Interviewer: The target is an ARID domain-containing protein from Mesangiospermae.

Target sequence: MSSDNESTPSQATVEMMATSPAKIKEYPEPLASHEVVVKDSSVFWDTLRRFHSIMSTKFMIPVIGGKELDLHVLYVEVTRRGGYEKVVVEKKWREVGGVFRFSATTTSASFVLRKHYLNLLFHYEQVHLFTARGPLLHPIGLFFFLKPSSIDYF

Starting minibinder: PPTPEEERTFHLYMRFLRQFIRFFRRSLREYRRRPDAGSEEAQEVIEWLIVAIEMLHEYMQELREQNNQ

A model of the two together, with the target as the first chain:
């Protein structure tokens, strides 16, 4: 019963993304350098809002445990560790979540952070940290690609 | 407005996504019953499944909104 140690996209995930009726978007040009958005929170917030407007995606600041999530802190902590994918692969999401000092009763906080990062910051990260040009992949595909190896699809 | 063929394709795709949800809900129930359900490894799978189901529901809603455009 050993898990598969090689990383490969599942056929079901490939089919889901390949047959999606959703429009495929390309990433825009960076709105500021990564160095600037990390160092200057006002530039981060301005460019993040403009980015979601350009992409025609919903932007709403999440609330966790009764407090607004500081997306700038989240972005800085993830990107300093090499980005979303590297944080997942190296199992550092608890370390990232620890910066926010969530109460012990806040269930699944690290996975809630993952979800919000994917929805609000992942495409921004691809553009501003990696200068990616496209095509834009929907966040659900990346989430499924990085699934635990013990999960099989139907 | 979408053509009849586009509507059929949309509905088939939504049915396909519901198959993921049904499978993940079964997997979640099975993992919660495991003797080692409290282990770090089992909890990672359980938490991934919970978020995967949520993301599928949100993606389906996004697609419905696009289909109504």
């Amino acid at each position: 019963m050993s898990s598969d140690n090689e990383s490969t996209p599942s056929q079901a995930t490939v089919e889901m993304m390949a047959t999606s009726p959703a429009k495929i978007k390309e990433y825009p040009e960076p709105l500021a350098s990564h160095e600037v958005v990390v160092k200057d929170s006002s530039v981060f917030w301005d460019t993040l809002r403009r980015f979601h407007s350009i992409m025609s995606t919903k932007f709403m600041i999440p609330v966790i445990g009764g407090k607004e999530l500081d997306l700038h802190v989240l972005y800085v902590e993830v990107t300093r560790r090499g980005g979303y994918e590297k944080v997942v692969v190296e199992k550092k999401w608890r370390e990232v979540g620890g910066v926010f000092r969530f109460s012990a009763t806040t269930t699944s906080a690290s996975f809630v952070l993952r979800k919000h990062y994917l929805n609000l910051l992942f495409h921004y990260e691809q553009v501003h940290l990696f200068t990616a040009r496209g095509p834009l992949l929907h966040p659900i595909g990346l989430f499924f690609f990085l699934k635990p190896s013990s999960i099989d699809y139907f | 407005p979408p053509t009849p063929e586009e509507e059929r394709t949309f509905h088939l795709y939504m049915r396909f996504l519901r198959q993921f949800i049904r499978f993940f809900r079964r997997s979640l129930r099975e993992y919660r019953r495991r003797p080692d359900a409290g282990s770090e490894e089992a909890q990672e799978v359980i938490e991934w499944l919970i978020v995967a189901i949520e993301m599928l529901h949100e993606y389906m809603q996004e697609l419905r909104e696009q289909n109504n455009q």

Designer: All structures and binding effects here are model predictions, and experiments might show something different.

Interviewer: How does L17->V/Y31->H/E58->R compare with the starting design, our first template?

Designer: It probably binds far worse, and no reliable pose emerges. In the template, L17 touches target M16, Y31 grazes target S150, and E58 forms a salt bridge with target K115. Arginine could repel that lysine, though any of these substitutions might be responsible.

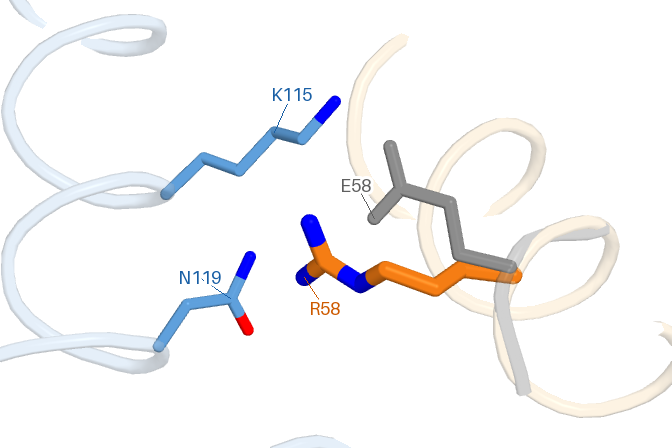
E58->R is overlaid on the template's pose near target K115 and N119, with the old side chain gray, the new one orange and target residues blue. In every panel, a dashed line is a polar contact in that particular model; a bond that most other predictions lack is treated as absent in the text.

Interviewer: Does R32->Q damage the interface?

Designer: No, it likely benefits binding, and this variant becomes the template. Neither side chain at this first-helix position keeps steady contact with the target, so the contacts don't explain the gain.

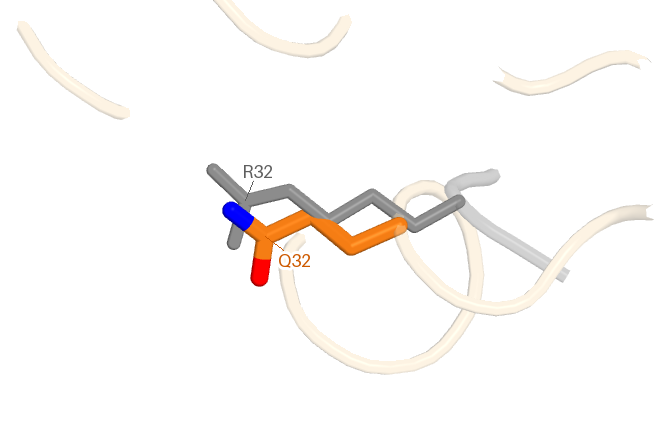
R32->Q is shown with no target residue close enough to draw.

Interviewer: Where does F16->M/E54->G stand against the template?

Designer: Far behind in predicted binding. Binder F16 lies against target E15, M16 and F154, whereas methionine meets T13 and M17. Glycine gives up the salt bridge from E54 to target K115 and may also loosen the second helix. Their effects can't be separated.

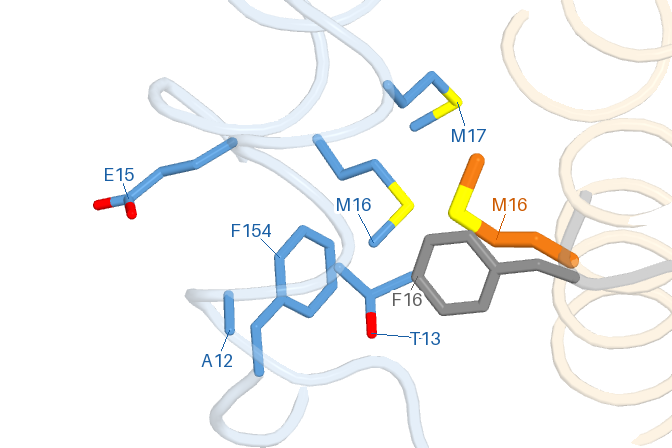
F16->M is shown with target A12, T13, E15, M16, M17 and F154.

Interviewer: Should I prioritize E40->K/E62->R?

Designer: No, predicted binding falls sharply, with no dependable pose. On the second helix, E40 pairs with target R94 and E62 hydrogen-bonds to target H138. Both charges are reversed, and positive side chains plausibly suit those partners poorly.

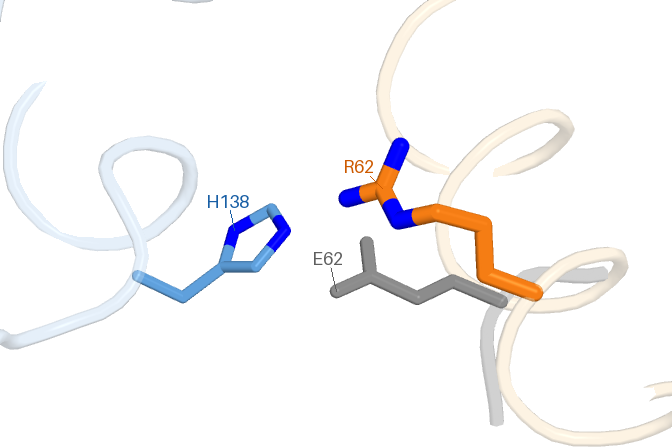
E62->R is overlaid on the template's pose beside target H138.

Interviewer: How would you evaluate F20->M?

Designer: It probably underperforms the template by a wide margin. The ring of binder F20 sits against target A12, M16, F144 and Y153. Methionine keeps F144 but otherwise meets T13 and F154, while binder F16, Q19 and F23 lose contacts. In these surroundings, the flexible chain may support the first helix's packing less well.

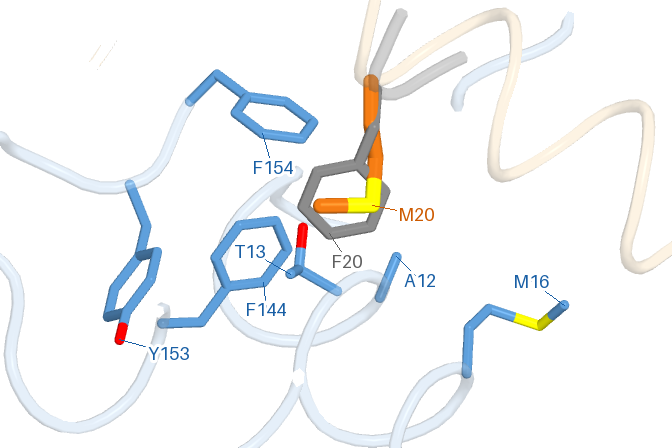
F20->M is shown with target A12, T13, M16, F144, Y153 and F154.

Interviewer: Does V45->T/L56->A hurt the interface?

Designer: No, binding likely improves, and both substitutions enter the template. Threonine, similar in shape to valine, keeps the contact with target I151 and adds a hydrogen bond to S150. Alanine only brushes target I140, where leucine pressed against I140 and F144. Binder Y13 also gains a hydrogen bond to the backbone of target T19. The added bonds or the reduced bulk could be helping.

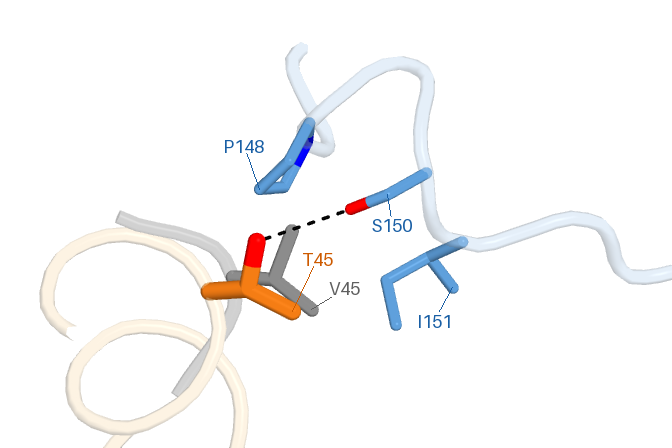
V45->T is shown with target P148, S150 and I151.

Interviewer: Where does F20->A/E47->R/A56->L stand?

Designer: Its predicted binding is far behind, and its placement is uncertain. Alanine removes a ring that now contacts target V14, M17 and F144. Arginine reverses the charge facing target T107, S108 and F111, and leucine restores bulk near target I140. Lost hydrophobic packing is a plausible cause, but it isn't isolated.

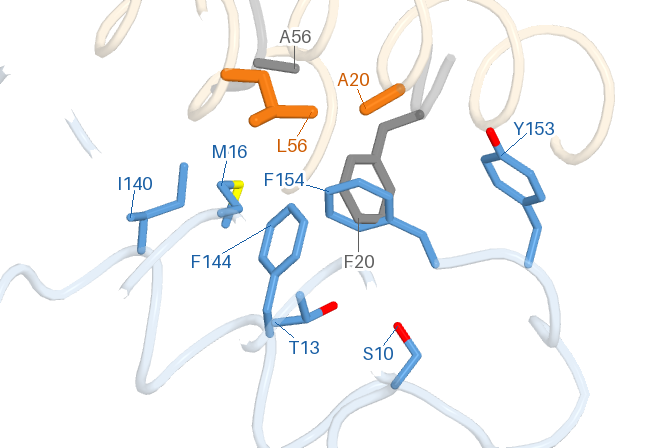
F20->A/A56->L is shown with target residues including M16, I140, F144 and Y153.

Interviewer: Is W48->L worth prioritizing?

Designer: No, binding is expected to drop steeply. W48, on the second helix, nestles among target F111, F143, F144, K147, P148 and I151 and hydrogen-bonds to the F143 backbone. Leucine is smaller and its side chain cannot donate that bond. It meets target V88, F143 and L146 as the whole binder shifts, suggesting that tryptophan anchors the pose.

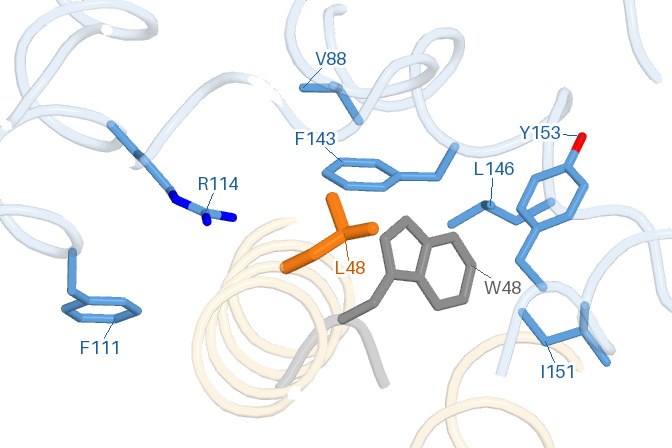
W48->L is shown with target residues including V88, F111, F143, L146 and I151.

Interviewer: How does F24->P/E47->R compare with the template?

Designer: It probably does much worse, with no trustworthy pose. Proline removes the ring touching target F144 and may kink the first helix. Arginine again replaces the glutamate beside target T107, S108 and F111. Both variants carrying it fare badly, but neither tests it alone.

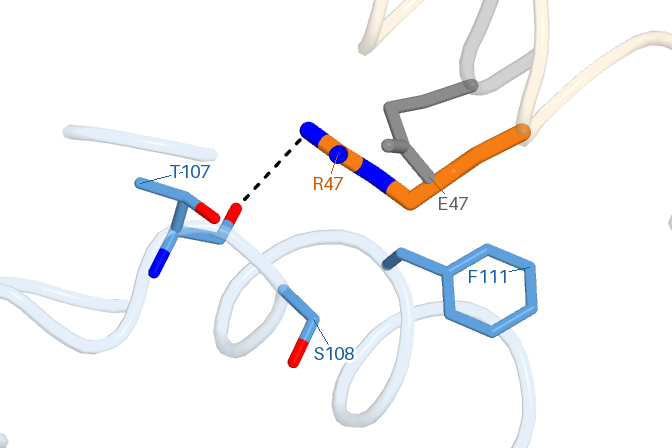
E47->R is shown with target T107, S108 and F111.

Interviewer: Does A56->W damage the interface?

Designer: Yes, binding likely suffers greatly. Tryptophan reaches target M17, I140 and F144, where alanine hardly reached I140. However, binder Y13 loses its hydrogen bonds to the backbone of target M16 and T19, and binder F20 loses target F144. The large ring appears to displace more useful contacts.

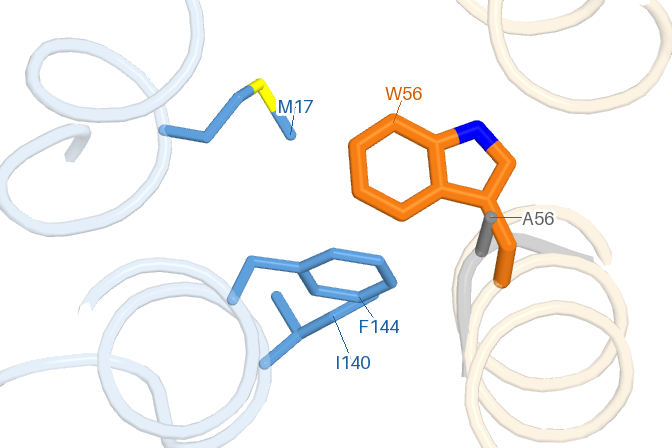
A56->W is shown with target M17, I140 and F144.

Interviewer: Where does F24->L stand?

Designer: Far behind the template in predicted binding. Phenylalanine rests on target F144, while leucine makes no lasting contact, and new packing by binder F23 doesn't compensate. Hydrophobicity alone seems insufficient here, and the ring's reach may matter.

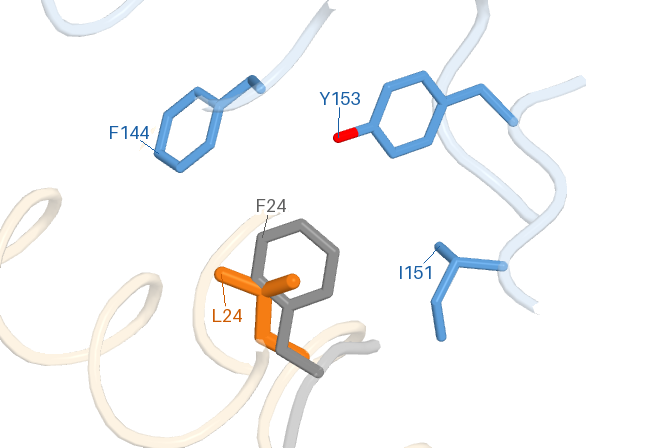
F24->L is shown with target F144, I151 and Y153.

Interviewer: Should I prioritize L17->F/Q19->R?

Designer: No, predicted binding falls a long way. Phenylalanine keeps leucine's contact with target M17 and adds I140. Arginine skims target E6, S7 and T8, where glutamine had no steady partner. Binder Y13 again loses its bond to the backbone of target T19. Crowding is possible, though neither substitution can be singled out.

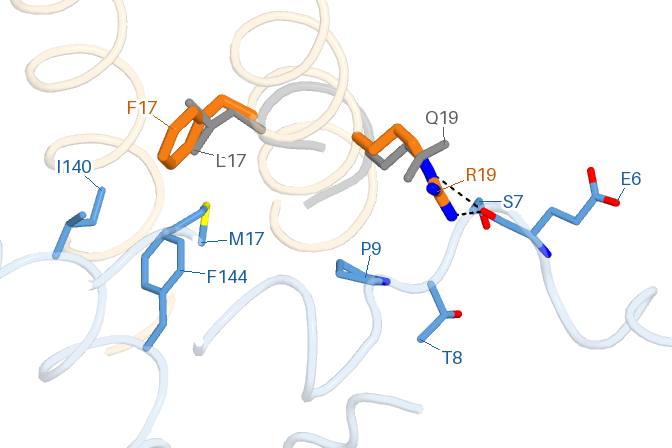
L17->F/Q19->R is shown with target residues including E6, S7, T8, M17 and I140.

Interviewer: How would you evaluate L12->W?

Designer: It probably matches the template, which stays as it is. Tryptophan packs against target M16, which leucine only grazed, but binder F20 and Y59 lose contact with target M17. The gain and losses may cancel.

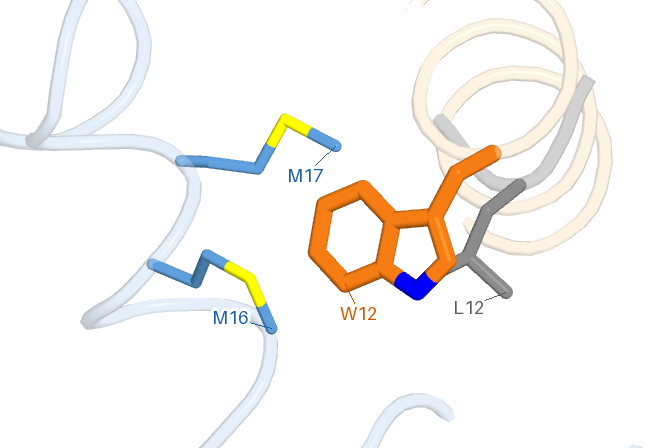
L12->W is shown with target M16 and M17.

Interviewer: Does F16->K/E44->P/M55->Q harm the interface?

Designer: Yes, binding likely suffers severely, and no credible pose remains. Lysine puts a charge where binder F16 touched target T13. Proline replaces a contact with target F111 and may disrupt the second helix. Glutamine brings a polar group to where M55 met the hydrophobic target residues I140 and F143. Any of these could be costly.

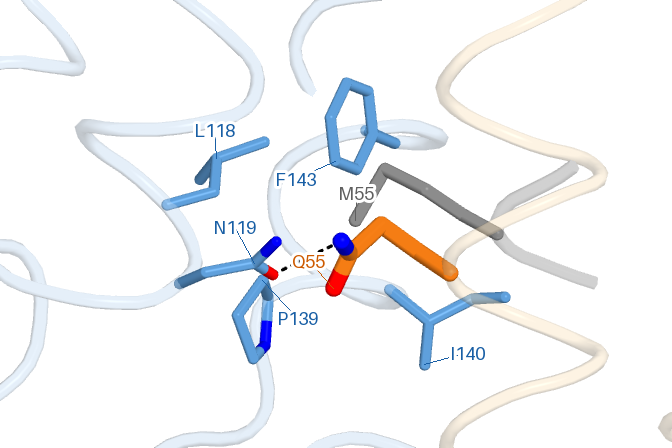
M55->Q is shown with target L118, N119, P139, I140 and F143.

Interviewer: Where does Q19->G/S27->T/E30->K stand?

Designer: About level in predicted binding, so the template is unchanged. None of the replaced first-helix residues holds a steady contact. Glycine only brushes target S7 and P9, threonine grazes I151, and lysine finds no partner, which may explain the tolerance.

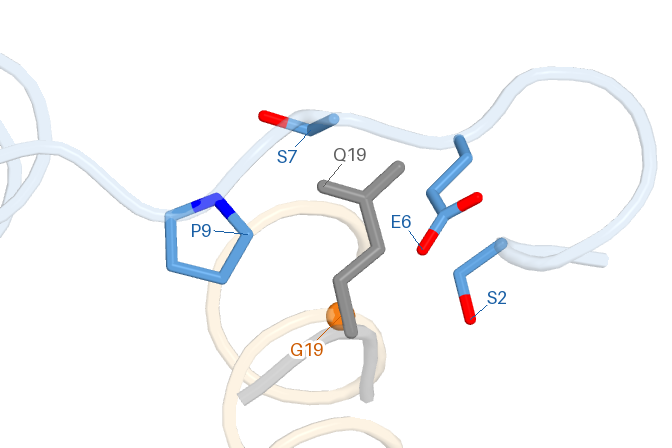
Q19->G is shown with target S2, E6, S7 and P9.

Interviewer: Should I prioritize F16->A/F20->M/V51->T?

Designer: Yes, predicted binding rises, and this becomes the template. Binder F16 leaned on target T13, whereas alanine lightly touches T13, M16 and M17. Methionine keeps the ring's contacts with target V14 and F144, loses M17, and adds P9 and Y153. Threonine retains valine's contacts with target F111, K115 and F143. Binder Q19 also gains hydrogen bonds to the backbone of target E6 and T8.

F20->M alone fared much worse in an earlier template, so its effect seems to depend on context. A smaller neighbor at position 16 may let the target's N-terminal stretch settle differently, but no substitution can take sole credit.

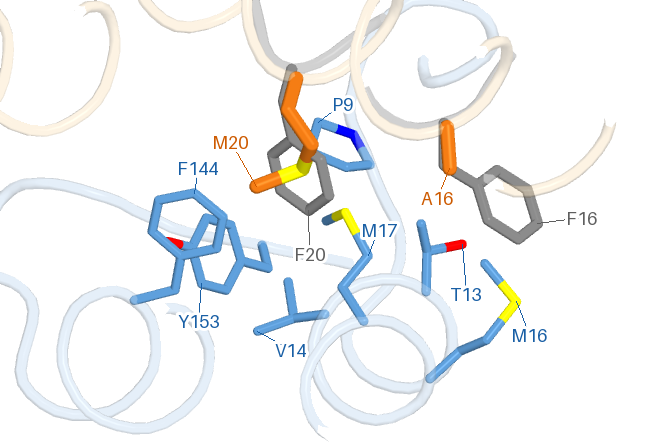
F16->A/F20->M is shown with target P9, T13, V14, M16, M17, F144 and Y153.

Interviewer: Which design is best overall?

Designer: That variant, which carries F16->A/F20->M/R32->Q/V45->T/V51->T/L56->A. It is predicted to bind far better than the start, with a confidently modelled interface.

Final sequence: PPTPEEERTFHLYMRALRQMIRFFRRSLREYQRRPDAGSEEAQETIEWLITAIEMAHEYMQELREQNNQ

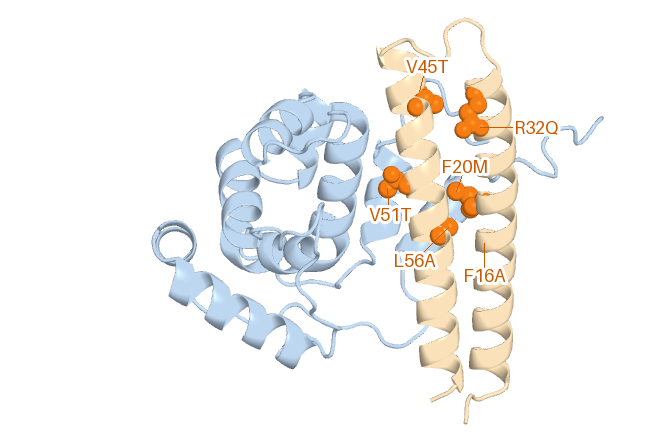
The final complex has the target in pale blue and the binder in pale orange, with side chains that differ from the start as orange spheres.

Interviewer: What does this target want from a binder?

Designer: The predictions favor hydrophobic packing around target F111, I140, F143, F144 and I151. The clearest requirements are tryptophan at binder position 48 and phenylalanine at 24, since leucine replaces neither. M55 adds to that surface. Position 20 appears to need a sizeable hydrophobic side chain, with methionine favored only in the combination that includes A16 and T51.

Around this core, the favored designs keep binder Y13 bonded to the backbone of target M16 and T19, and T45 bonded to target S150. They also keep glutamates facing the target's basic and polar groups: E40 at R94, E54 and E58 at K115, and E62 at H138. Support for those comes only from combined substitutions.

The predictions favor keeping position 56 small, and they disfavor variants that reverse interface charges or put proline in the helices. Above all, avoid bulk that gains local contacts at the expense of the packing and hydrogen bonds nearby.